# Designing a nanobody against a Phytoplasma sigma subunit

The target is a protein annotated as a DNA-directed RNA polymerase sigma subunit from Phytoplasma australiense. The starting nanobody sits on a set of strands and loops rich in aromatic and acidic side chains. Structures and outcomes alike are computed here, so every comparison reflects a predicted interface and no measured affinity.

Target sequence: MSKVLEHLKATQPRWSTILNPHQLWLKQANHELFLKKLKNILNLQEFDIIRLSFGISLGNVNEEPQIEYSNKNIGQMLNLSSRQVEIIKNKAIAKLKKYIKKEINNMNYQKNTTTYYNIDGKTIYAIHEHDPDTWNFIKTTWFNKNGKTIDYITEYDPETEEPIKETYYNSDGTIKEEKTF

Starting nanobody: QVQLQESGGGLVQAGGSLRLSCAASGGTFSDYDMGWFRQAPGKEREFVAASYAISGNTYYADSVRGRFTISRDNAKNTVYLEMNSLKPEDTAVYYCAAKTYPPTKGKYEKVKLFWGQGTQVTVSS

Modelled complex:
């Protein structure tokens, strides 16, 4: 497993023996977040080659075998030559390295954010993020009345502050719908 | 309508200090997010620091972090920029800015930014 993939998996708990149901659920949830990150970075073909190369499960991580396939075997599965698989794999790894470098840089910078609360002073109403160069609003996370779950996220054009996209969430954190402007 | 007046600019030697003030009138100052910008000759105006009214958070541009401190006095309707360890690169006209309201849920109104007149800061070698 490349250092890039291990970084993306960072913070998973270490378990020495049999996991209880809650620990198994956490392991599965963390794996699903990892897959979502890979799919956001890689196109479909790149994603398939990376998951097959590194034995990354698509389903239940606690039950599926983690088999690493050779470039030859992947080529047979995807109707590609072994050399084509290697070229695409190297491009995919380069994309992951670039994303990790950007993510590490973002973790090192303090985001220009402010939090607004509901009238009770305790439950979060919104978190606004500002562009560090212009001070324009670029992102607002709107919370449900409980102050703990996201209602929707508004993204703004950093030059005009016009809304460009809103993503609405279900109470379980899954995406309900997306609206573009 | 909000009106902003900066003061405290001047000439200072490198390594020196200055304190800028921005007095606000109109509206409810304690609700305003306050910011400082600067513009050097031939350059675009750049963000320097912000003081957020509700959260109490502050934020600084990388070029000034650790050297500049933004603060506010709600009783005097004034925001300050304390500038220490000044460099020739800090030479600019400094502008105070105010945002009177953040966006609200379900509304798409553009937030208006109010500007002061500016105060000159010159840092000599």
């Amino acid at each position: 497993m490349s250092k890039v993939l291990e970084h993306l998996k960072a913070t998973q708990p270490r378990w020495s023996t049999i996991l209880n149901p809650h620990q198994l659920w956490l392991k599965q949830a963390n794996h699903e977040l990892f897959l979502k990150k890979l799919k956001n970075i890689l196109n479909l073909q790149e994603f398939d080659i990376i998951r097959l190369s590194f034995g990354i499960s698509l389903g239940n991580v606690n039950e599926e075998p983690q088999i690493e396939y050779s470039n030859k075997n992947i080529g047979q599965m995807l109707n590609l030559s072994s050399r084509q698989v290697e070229i695409i794999k190297n491009k995919a790894i380069a994309k992951l390295k670039k994303y990790i470098k950007k993510e590490i840089n973002n973790m090192n910078y303090q985001k220009n954010t402010t939090t607004y609360y509901n009238i009770d002073g305790k439950t979060i109403y919104a978190i606004h993020e500002h562009d560090p160069d212009t001070w324009n609003f670029i992102k607002t996370t709107w919370f449900n009345k409980n102050g703990k779950t996201i209602d929707y996220i508004t993204e703004y054009d950093p030059e005009t502050e016009e809304p460009i996209k809103e993503t609405y969430y279900n109470s379980d954190g899954t995406i309900k719908e997306e609206k573009t402007f | 309508q909000v009106q902003l007046q900066e003061s405290g600019g001047g000439l200072v030697q490198a390594g020196g200090s200055l304190r800028l003030s921005c007095a606000a009138s109109g509206g409810t100052f304690s609700d305003y997010d306050m910011g400082w910008f600067r513009q050097a000759p031939g350059k675009e105006r750049e963000f320097v620091a912000a003081s957020y009214a509700i959260s109490g958070n502050t934020y600084y541009a990388d070029s000034v972090r650790g050297r500049f401190t933004i603060s506010r006095d709600n009783a005097k309707n004034t925001v300050y920029l304390e500038m220490n360890s000044l460099k020739p690169e800090d030479t600019a006209v400094y502008y105070c800015a105010a945002k009177t309201y953040p966006p609200t849920k379900g509304k798409y109104e553009k937030v208006k930014l109010f500007w002061g007149q500016g105060t000159q800061v010159t840092v000599s070698s």

Numbering is sequential along each chain, with no antibody scheme. Mutated residues always belong to the binder, mostly to its three binding loops, CDR1 to CDR3.

## 1. Tyr52 to Asp and Lys105 to Tyr

In CDR2, Tyr52 hydrogen-bonds to target Asn112, His130 and Trp135. In CDR3, Lys105 lies against target Tyr125, Trp142 and Tyr152 and forms a salt bridge with Asp151.

There is reason to expect that these mutations make binding much weaker. No reliable pose emerges. Losing both an aromatic hydrogen-bonding group and a charge pair is the likely cause, and the starting design stays.

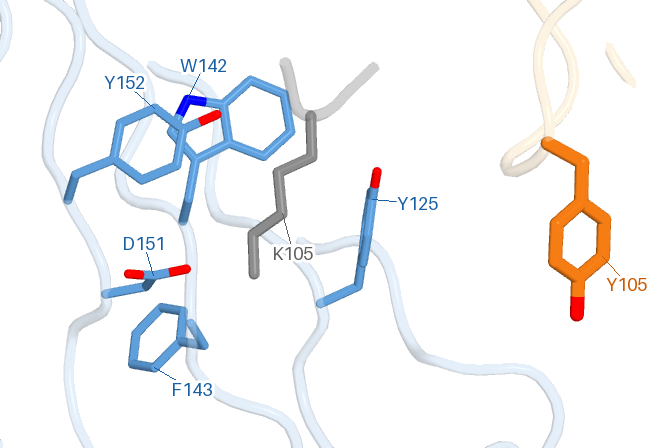
Lys105 to Tyr, laid onto the earlier pose near target Trp142 and Asp151, with the old side chain gray, the new one orange and target residues blue. Only one of the repeated predictions is pictured each time, with dashes for its possible hydrogen bonds; the text goes by what most predictions agree on, which may be fewer bonds.

## 2. Lys99 to Met and Tyr108 to Ile

Both lie in CDR3. Lys99 pairs with target Glu161 and hydrogen-bonds to the Trp135 backbone, while Tyr108 touches target Pro163 and Phe181 and hydrogen-bonds to Glu166.

If we introduce both, the prediction is far looser binding. The binder cannot be placed with confidence, perhaps because neither replacement has a charged or hydroxyl tip for these partners.

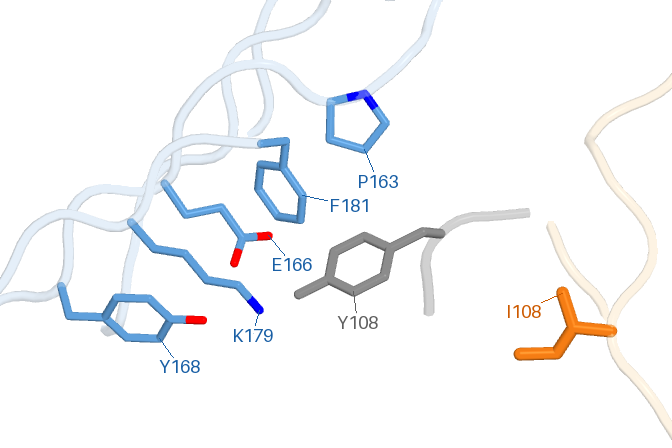
Tyr108 to Ile, laid onto the earlier pose near target Pro163, Glu166 and Phe181.

## 3. Tyr101 to Gln and Tyr108 to Trp

Tyr101, in CDR3, has no lasting target contact, while Tyr108 meets target Pro163, Glu166 and Phe181.

With these mutations in place, the binder is predicted to outperform the starting design, and both are carried forward. The pose shifts. Gln101 touches target Leu19 and hydrogen-bonds to Tyr116, Trp108 rests on target Glu162 and Pro163, and binder Asp31 reaches target Ser16 and Leu19. This added surface may outweigh a few lost hydrogen bonds, though neither mutation can take sole credit.

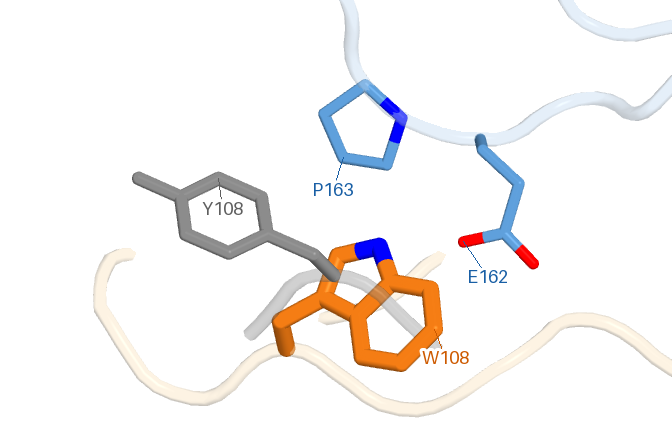
Tyr108 to Trp beside target Glu162 and Pro163, with the old binder laid onto the new pose.

## 4. Ser55 to Thr and Leu113 to Trp

Ser55, in CDR2, touches target Thr114. Leu113, in CDR3, touches target Trp135.

Predicted binding after these mutations is improved, making this the best design so far. Thr55 adds contact with target Tyr116 and a backbone hydrogen bond to Asn30. Trp113 spreads across target Trp135, Asn136 and Glu161, hydrogen-bonding to the last. Threonine's extra methyl and tryptophan's broad ring, with its NH donor, plausibly fill the interface better.

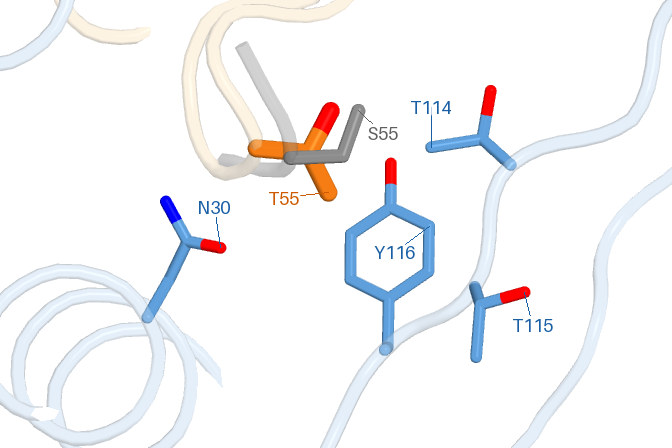
Ser55 to Thr near target Asn30, Thr114 and Tyr116.

## 5. Gly56 to Ser and Lys105 to Tyr

Gly56, in CDR2, only grazes target Asn30. Lys105 still pairs with target Asp151 among the aromatic rings.

Computed affinity following these mutations turns out far lower, with no dependable pose. Tyr105 has now accompanied this result twice, suggesting that a bulky neutral ring suits the site poorly.

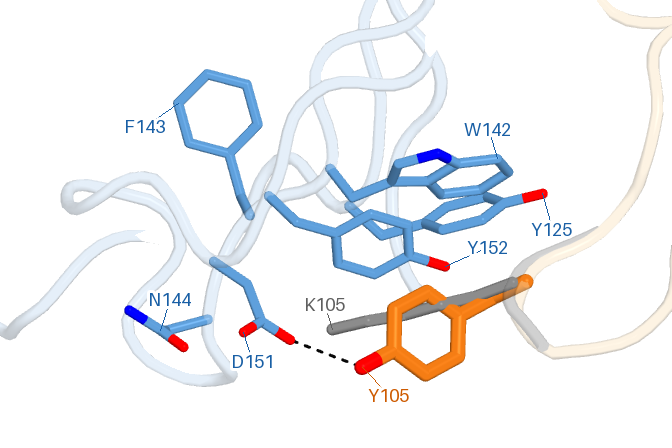
Lys105 to Tyr near target Tyr125, Trp142 and Asp151.

## 6. Ser30 to Glu and Lys105 to His

Ser30, in CDR1, makes no regular target contact. Lys105 has its salt bridge and a hydrogen bond to the target Phe143 backbone.

We have reason to expect weaker binding from this pair. Glu30 finds no partner. His105 keeps the aromatic neighbors but misses target Phe143 and only hydrogen-bonds to Asp151, and binder Lys99 loses its salt bridge too. Histidine, shorter and mostly neutral, seems an incomplete substitute.

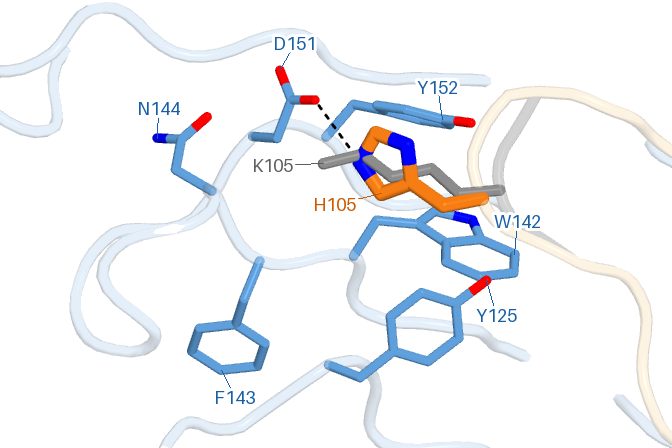
Lys105 to His near target Trp142, Phe143 and Asp151.

## 7. Tyr52 to Phe and Thr104 to Ala

Tyr52 hydrogen-bonds to target Asn112, His130 and Trp135, while Thr104, in CDR3, rests on target His22 and Gln23.

If we make these mutations, we see much looser binding in the model. Phe52 still lies against target His130 and Trp135 but makes no hydrogen bonds, and Ala104 leaves its helix partners. The missing hydroxyl and the smaller side chain may both contribute.

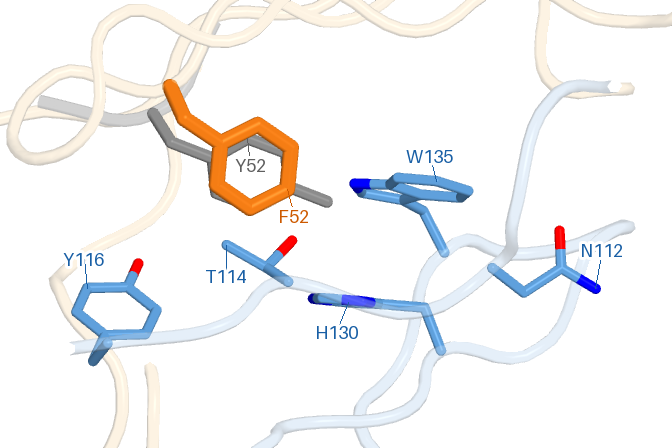
Tyr52 to Phe near target Asn112, His130 and Trp135.

## 8. Ser30 to Tyr and Tyr32 to His

In CDR1, Ser30 has no settled partner, and Tyr32 touches target Ile18.

So mutated, the binder is predicted to underperform the best design so far. Neither new residue holds a target contact. The smaller, more polar histidine probably covers the isoleucine less well.

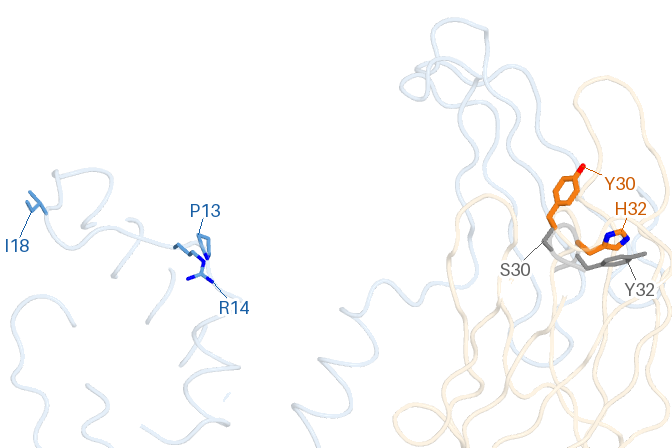
Ser30 to Tyr and Tyr32 to His near target Pro13, Arg14 and Ile18.

## 9. Ile54 to Glu and Thr55 to Tyr

In CDR2, Ile54 touches target Lys27 and Tyr116, and Thr55 touches target Thr114 and Tyr116. Both backbones hydrogen-bond to target Asn30.

Modelled binding after these mutations is reduced. Tyr55 reaches target Tyr117, but Glu54 keeps only Tyr116, and both bonds to Asn30 vanish. Compact branched side chains may seat this loop better.

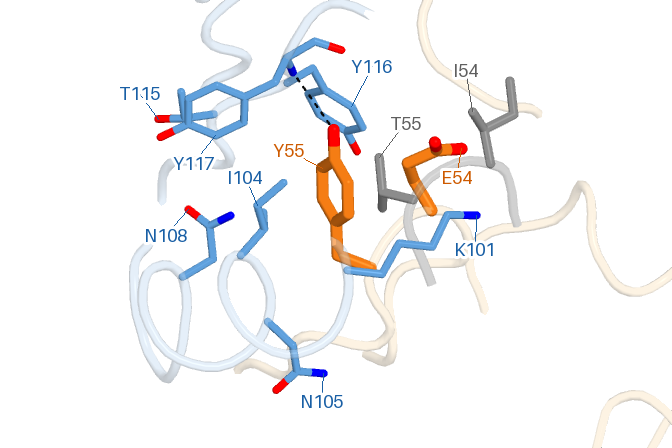
Ile54 to Glu and Thr55 to Tyr near target Thr115, Tyr116 and Tyr117.

## 10. Thr55 to Ser and Trp113 to Val

Thr55 contacts target Asn30, Thr114 and Tyr116, while Trp113 covers target Trp135, Asn136 and Glu161.

Predicted affinity following these mutations turns out much lower. Ser55 merely brushes the target, and Val113 has no lasting contact. Both side chains appear too small for their sites.

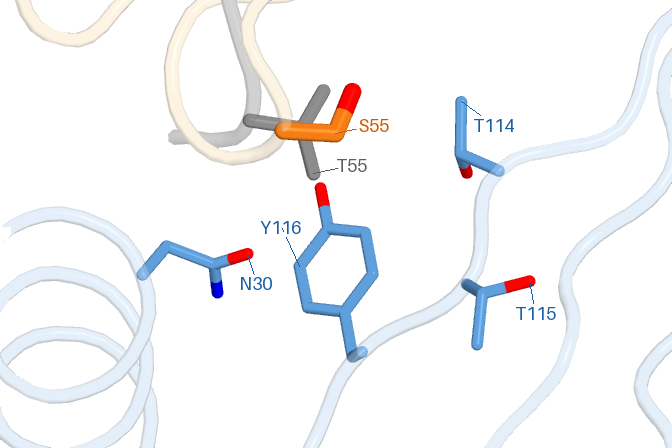
Thr55 to Ser near target Asn30, Thr114 and Tyr116.

## 11. Gly35 to Lys and Tyr59 to Asp

Gly35, in CDR1, grazes target Trp135. Tyr59, in CDR2, lies on target Lys111, Asn112 and Pro132 and hydrogen-bonds to the Tyr109 backbone.

There is reason to expect far weaker binding here. No credible pose is found. Lysine may crowd the target tryptophan, while aspartate gives up a broad packing surface.

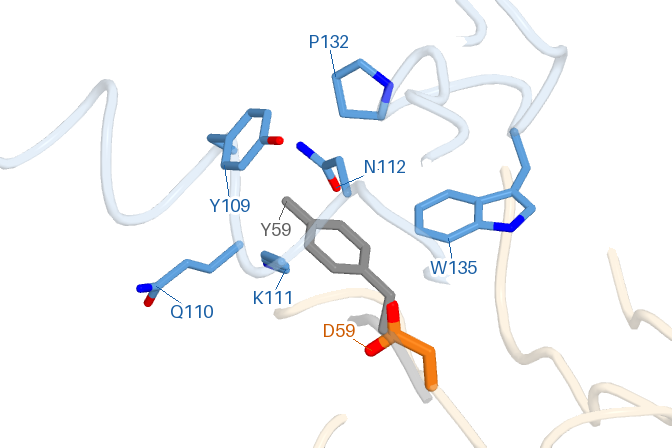
Tyr59 to Asp near target Lys111, Asn112 and Pro132.

## 12. Asp31 to Asn and Thr55 to Ser

Asp31, in CDR1, pairs with target Lys27, hydrogen-bonds to Ser16 and touches Ile18 and Leu19. Thr55 rests on target Thr114 and Tyr116.

If we introduce these mutations, looser binding is predicted. Neutral Asn31 keeps only target Leu19, and Ser55 again makes scant contact. The lost charge and lost methyl could each matter.

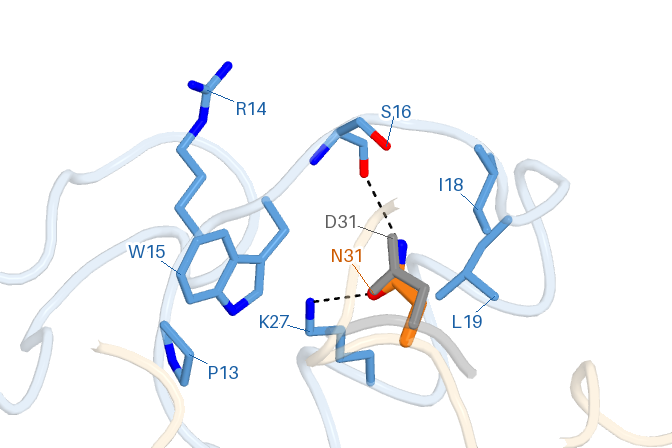
Asp31 to Asn near target Ser16, Leu19 and Lys27.

## 13. Tyr32 to Arg and Lys105 to Leu

Tyr32 touches target Ile18, and Lys105 reaches past aromatic rings to target Asp151.

With both in place, the binder is predicted to fall far behind the best design so far. Its pose is unresolved. Leucine cannot pair with an aspartate, and arginine is probably a poor neighbor for isoleucine.

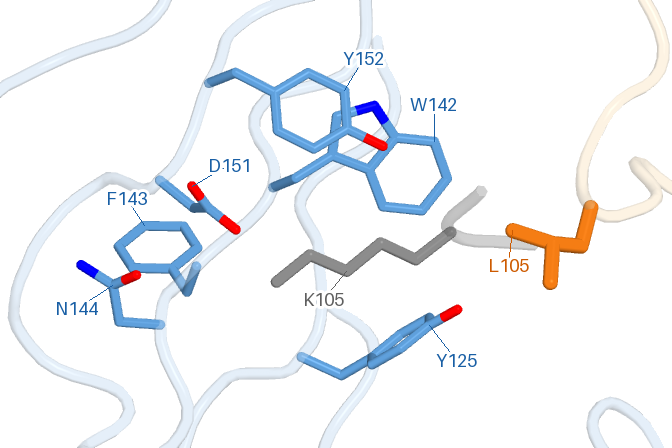
Lys105 to Leu, laid onto the earlier pose near target Trp142, Asp151 and Tyr152.

## 14. Tyr52 to Phe and Lys105 to Arg

Tyr52 hydrogen-bonds to target Asn112, His130 and Trp135, and Lys105 pairs with target Asp151.

Computed binding after these mutations is sharply reduced. Arg105 reproduces the lysine's contacts, whereas Phe52 again lacks the hydrogen bonds. Suspicion therefore falls on the missing hydroxyl, although arginine is not tested alone.

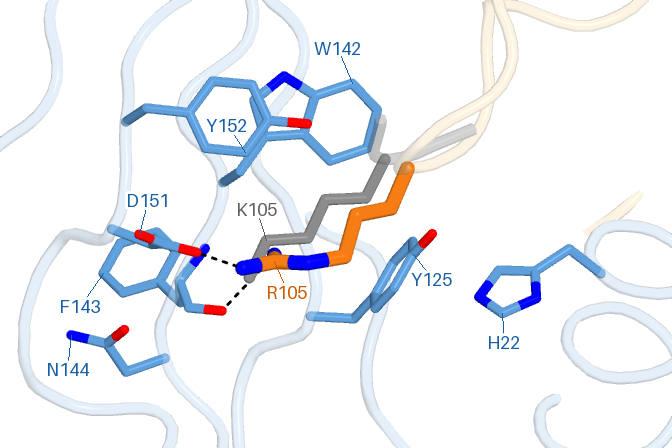
Lys105 to Arg near target Trp142, Phe143 and Asp151.

## 15. Ile54 to Lys and Pro102 to Arg

Ile54 contacts target Lys27, Asn30 and Tyr116. Pro102, in CDR3, lies on target His128 and Phe137, with a backbone hydrogen bond to Gln23.

Modelled affinity turns out far lower. Arg102 gains target Tyr116 but loses Gln23, and Lys54 keeps only Tyr116. Repulsion from target Lys27 and a more flexible CDR3 are possible causes.

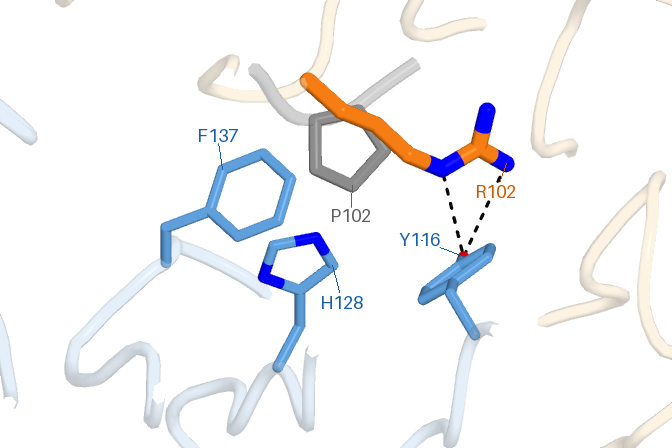
Pro102 to Arg near target Tyr116, His128 and Phe137, with the old binder laid onto the new pose.

## 16. Thr55 to Ser and Trp108 to Tyr

Thr55 touches target Thr114 and Tyr116, and Trp108 covers target Glu162 and Pro163.

We can expect these reversions to make binding much weaker. Ser55 loses steady contact, and Tyr108 retains only target Pro163. The drop exceeds that of variant 12, which also carries Ser55, hinting that the larger ring matters.

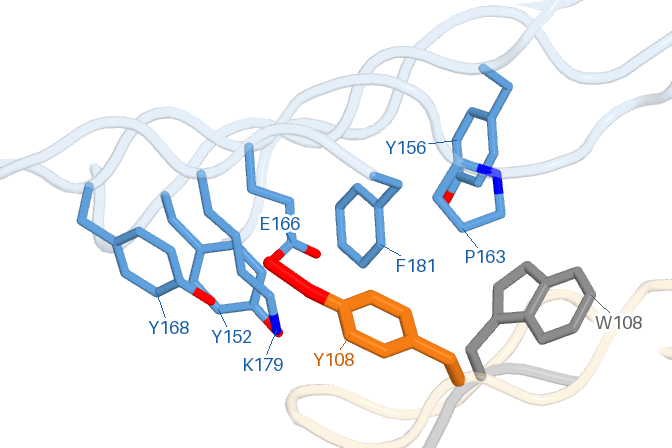
Trp108 to Tyr near target Pro163, Glu166 and Phe181.

## 17. Lys99 to Tyr and Pro103 to Ala

In CDR3, Lys99 bonds to target His130, the Trp135 backbone and Glu161, while Pro103 touches target Phe137.

If we introduce this pair, the prediction is far looser binding. As with Met99, no trustworthy pose emerges, which suggests a need for lysine's charged tip. Losing a rigid proline may add to the cost.

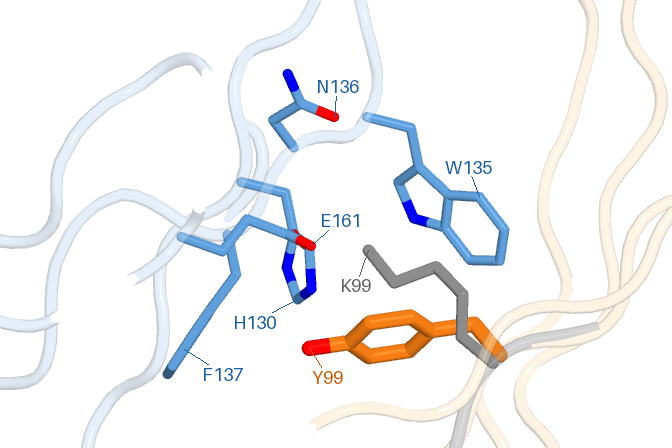
Lys99 to Tyr, laid onto the earlier pose near target His130, Trp135 and Glu161.

## 18. Tyr59 to Asp and Pro102 to Leu

Tyr59 lies on target Lys111, Asn112 and Pro132, and Pro102 on target His128 and Phe137.

With these mutations, the binder is predicted to trail the best design so far by a wide margin. Asp59 keeps just a hydrogen bond to the target Asn112 backbone, and Leu102 trades its aromatic partners for target Gln23 and Tyr116. Lost ring packing at both sites is a plausible reason.

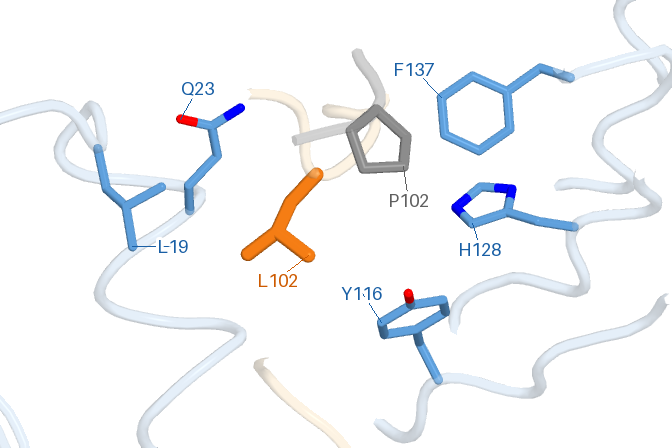
Pro102 to Leu near target Gln23, Tyr116, His128 and Phe137.

## What this target wants

The best design overall is variant 4, carrying Thr55, Gln101, Trp108 and Trp113. It is predicted to bind far better than the start, with moderate confidence in the modelled interface.

Final nanobody: QVQLQESGGGLVQAGGSLRLSCAASGGTFSDYDMGWFRQAPGKEREFVAASYAITGNTYYADSVRGRFTISRDNAKNTVYLEMNSLKPEDTAVYYCAAKTQPPTKGKWEKVKWFWGQGTQVTVSS

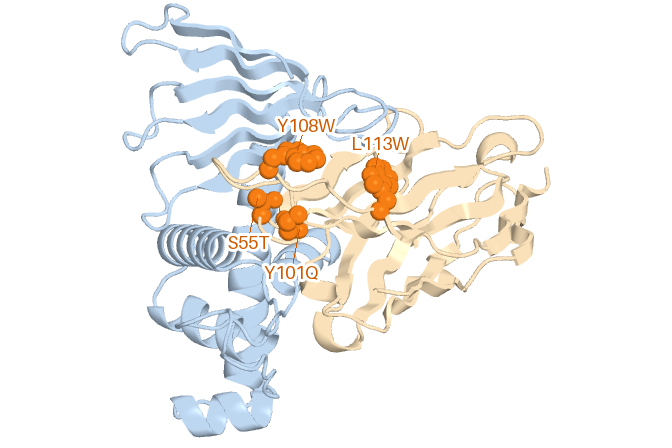
The final complex, with the target pale blue, the binder pale orange and the side chains that differ from the start as orange spheres.

Because mutations come in pairs, preferences at single positions are inferences. The predictions favor surrounding target Trp135 with aromatic side chains, including binder Trp113 and Tyr52 with its hydroxyl intact. They favor complementary charges: binder Lys99 against target Glu161, Lys105 against target Asp151, and Asp31 against target Lys27.

Around these anchors, they favor broad rings at binder positions 32, 59 and 108, branched Ile54 and Thr55 against target Tyr116, Gln101 beside target Leu19, and prolines at binder positions 102 and 103. The changes to avoid are neutralizing the paired charges, shrinking the packing side chains, and placing a charge at binder position 54 or 59.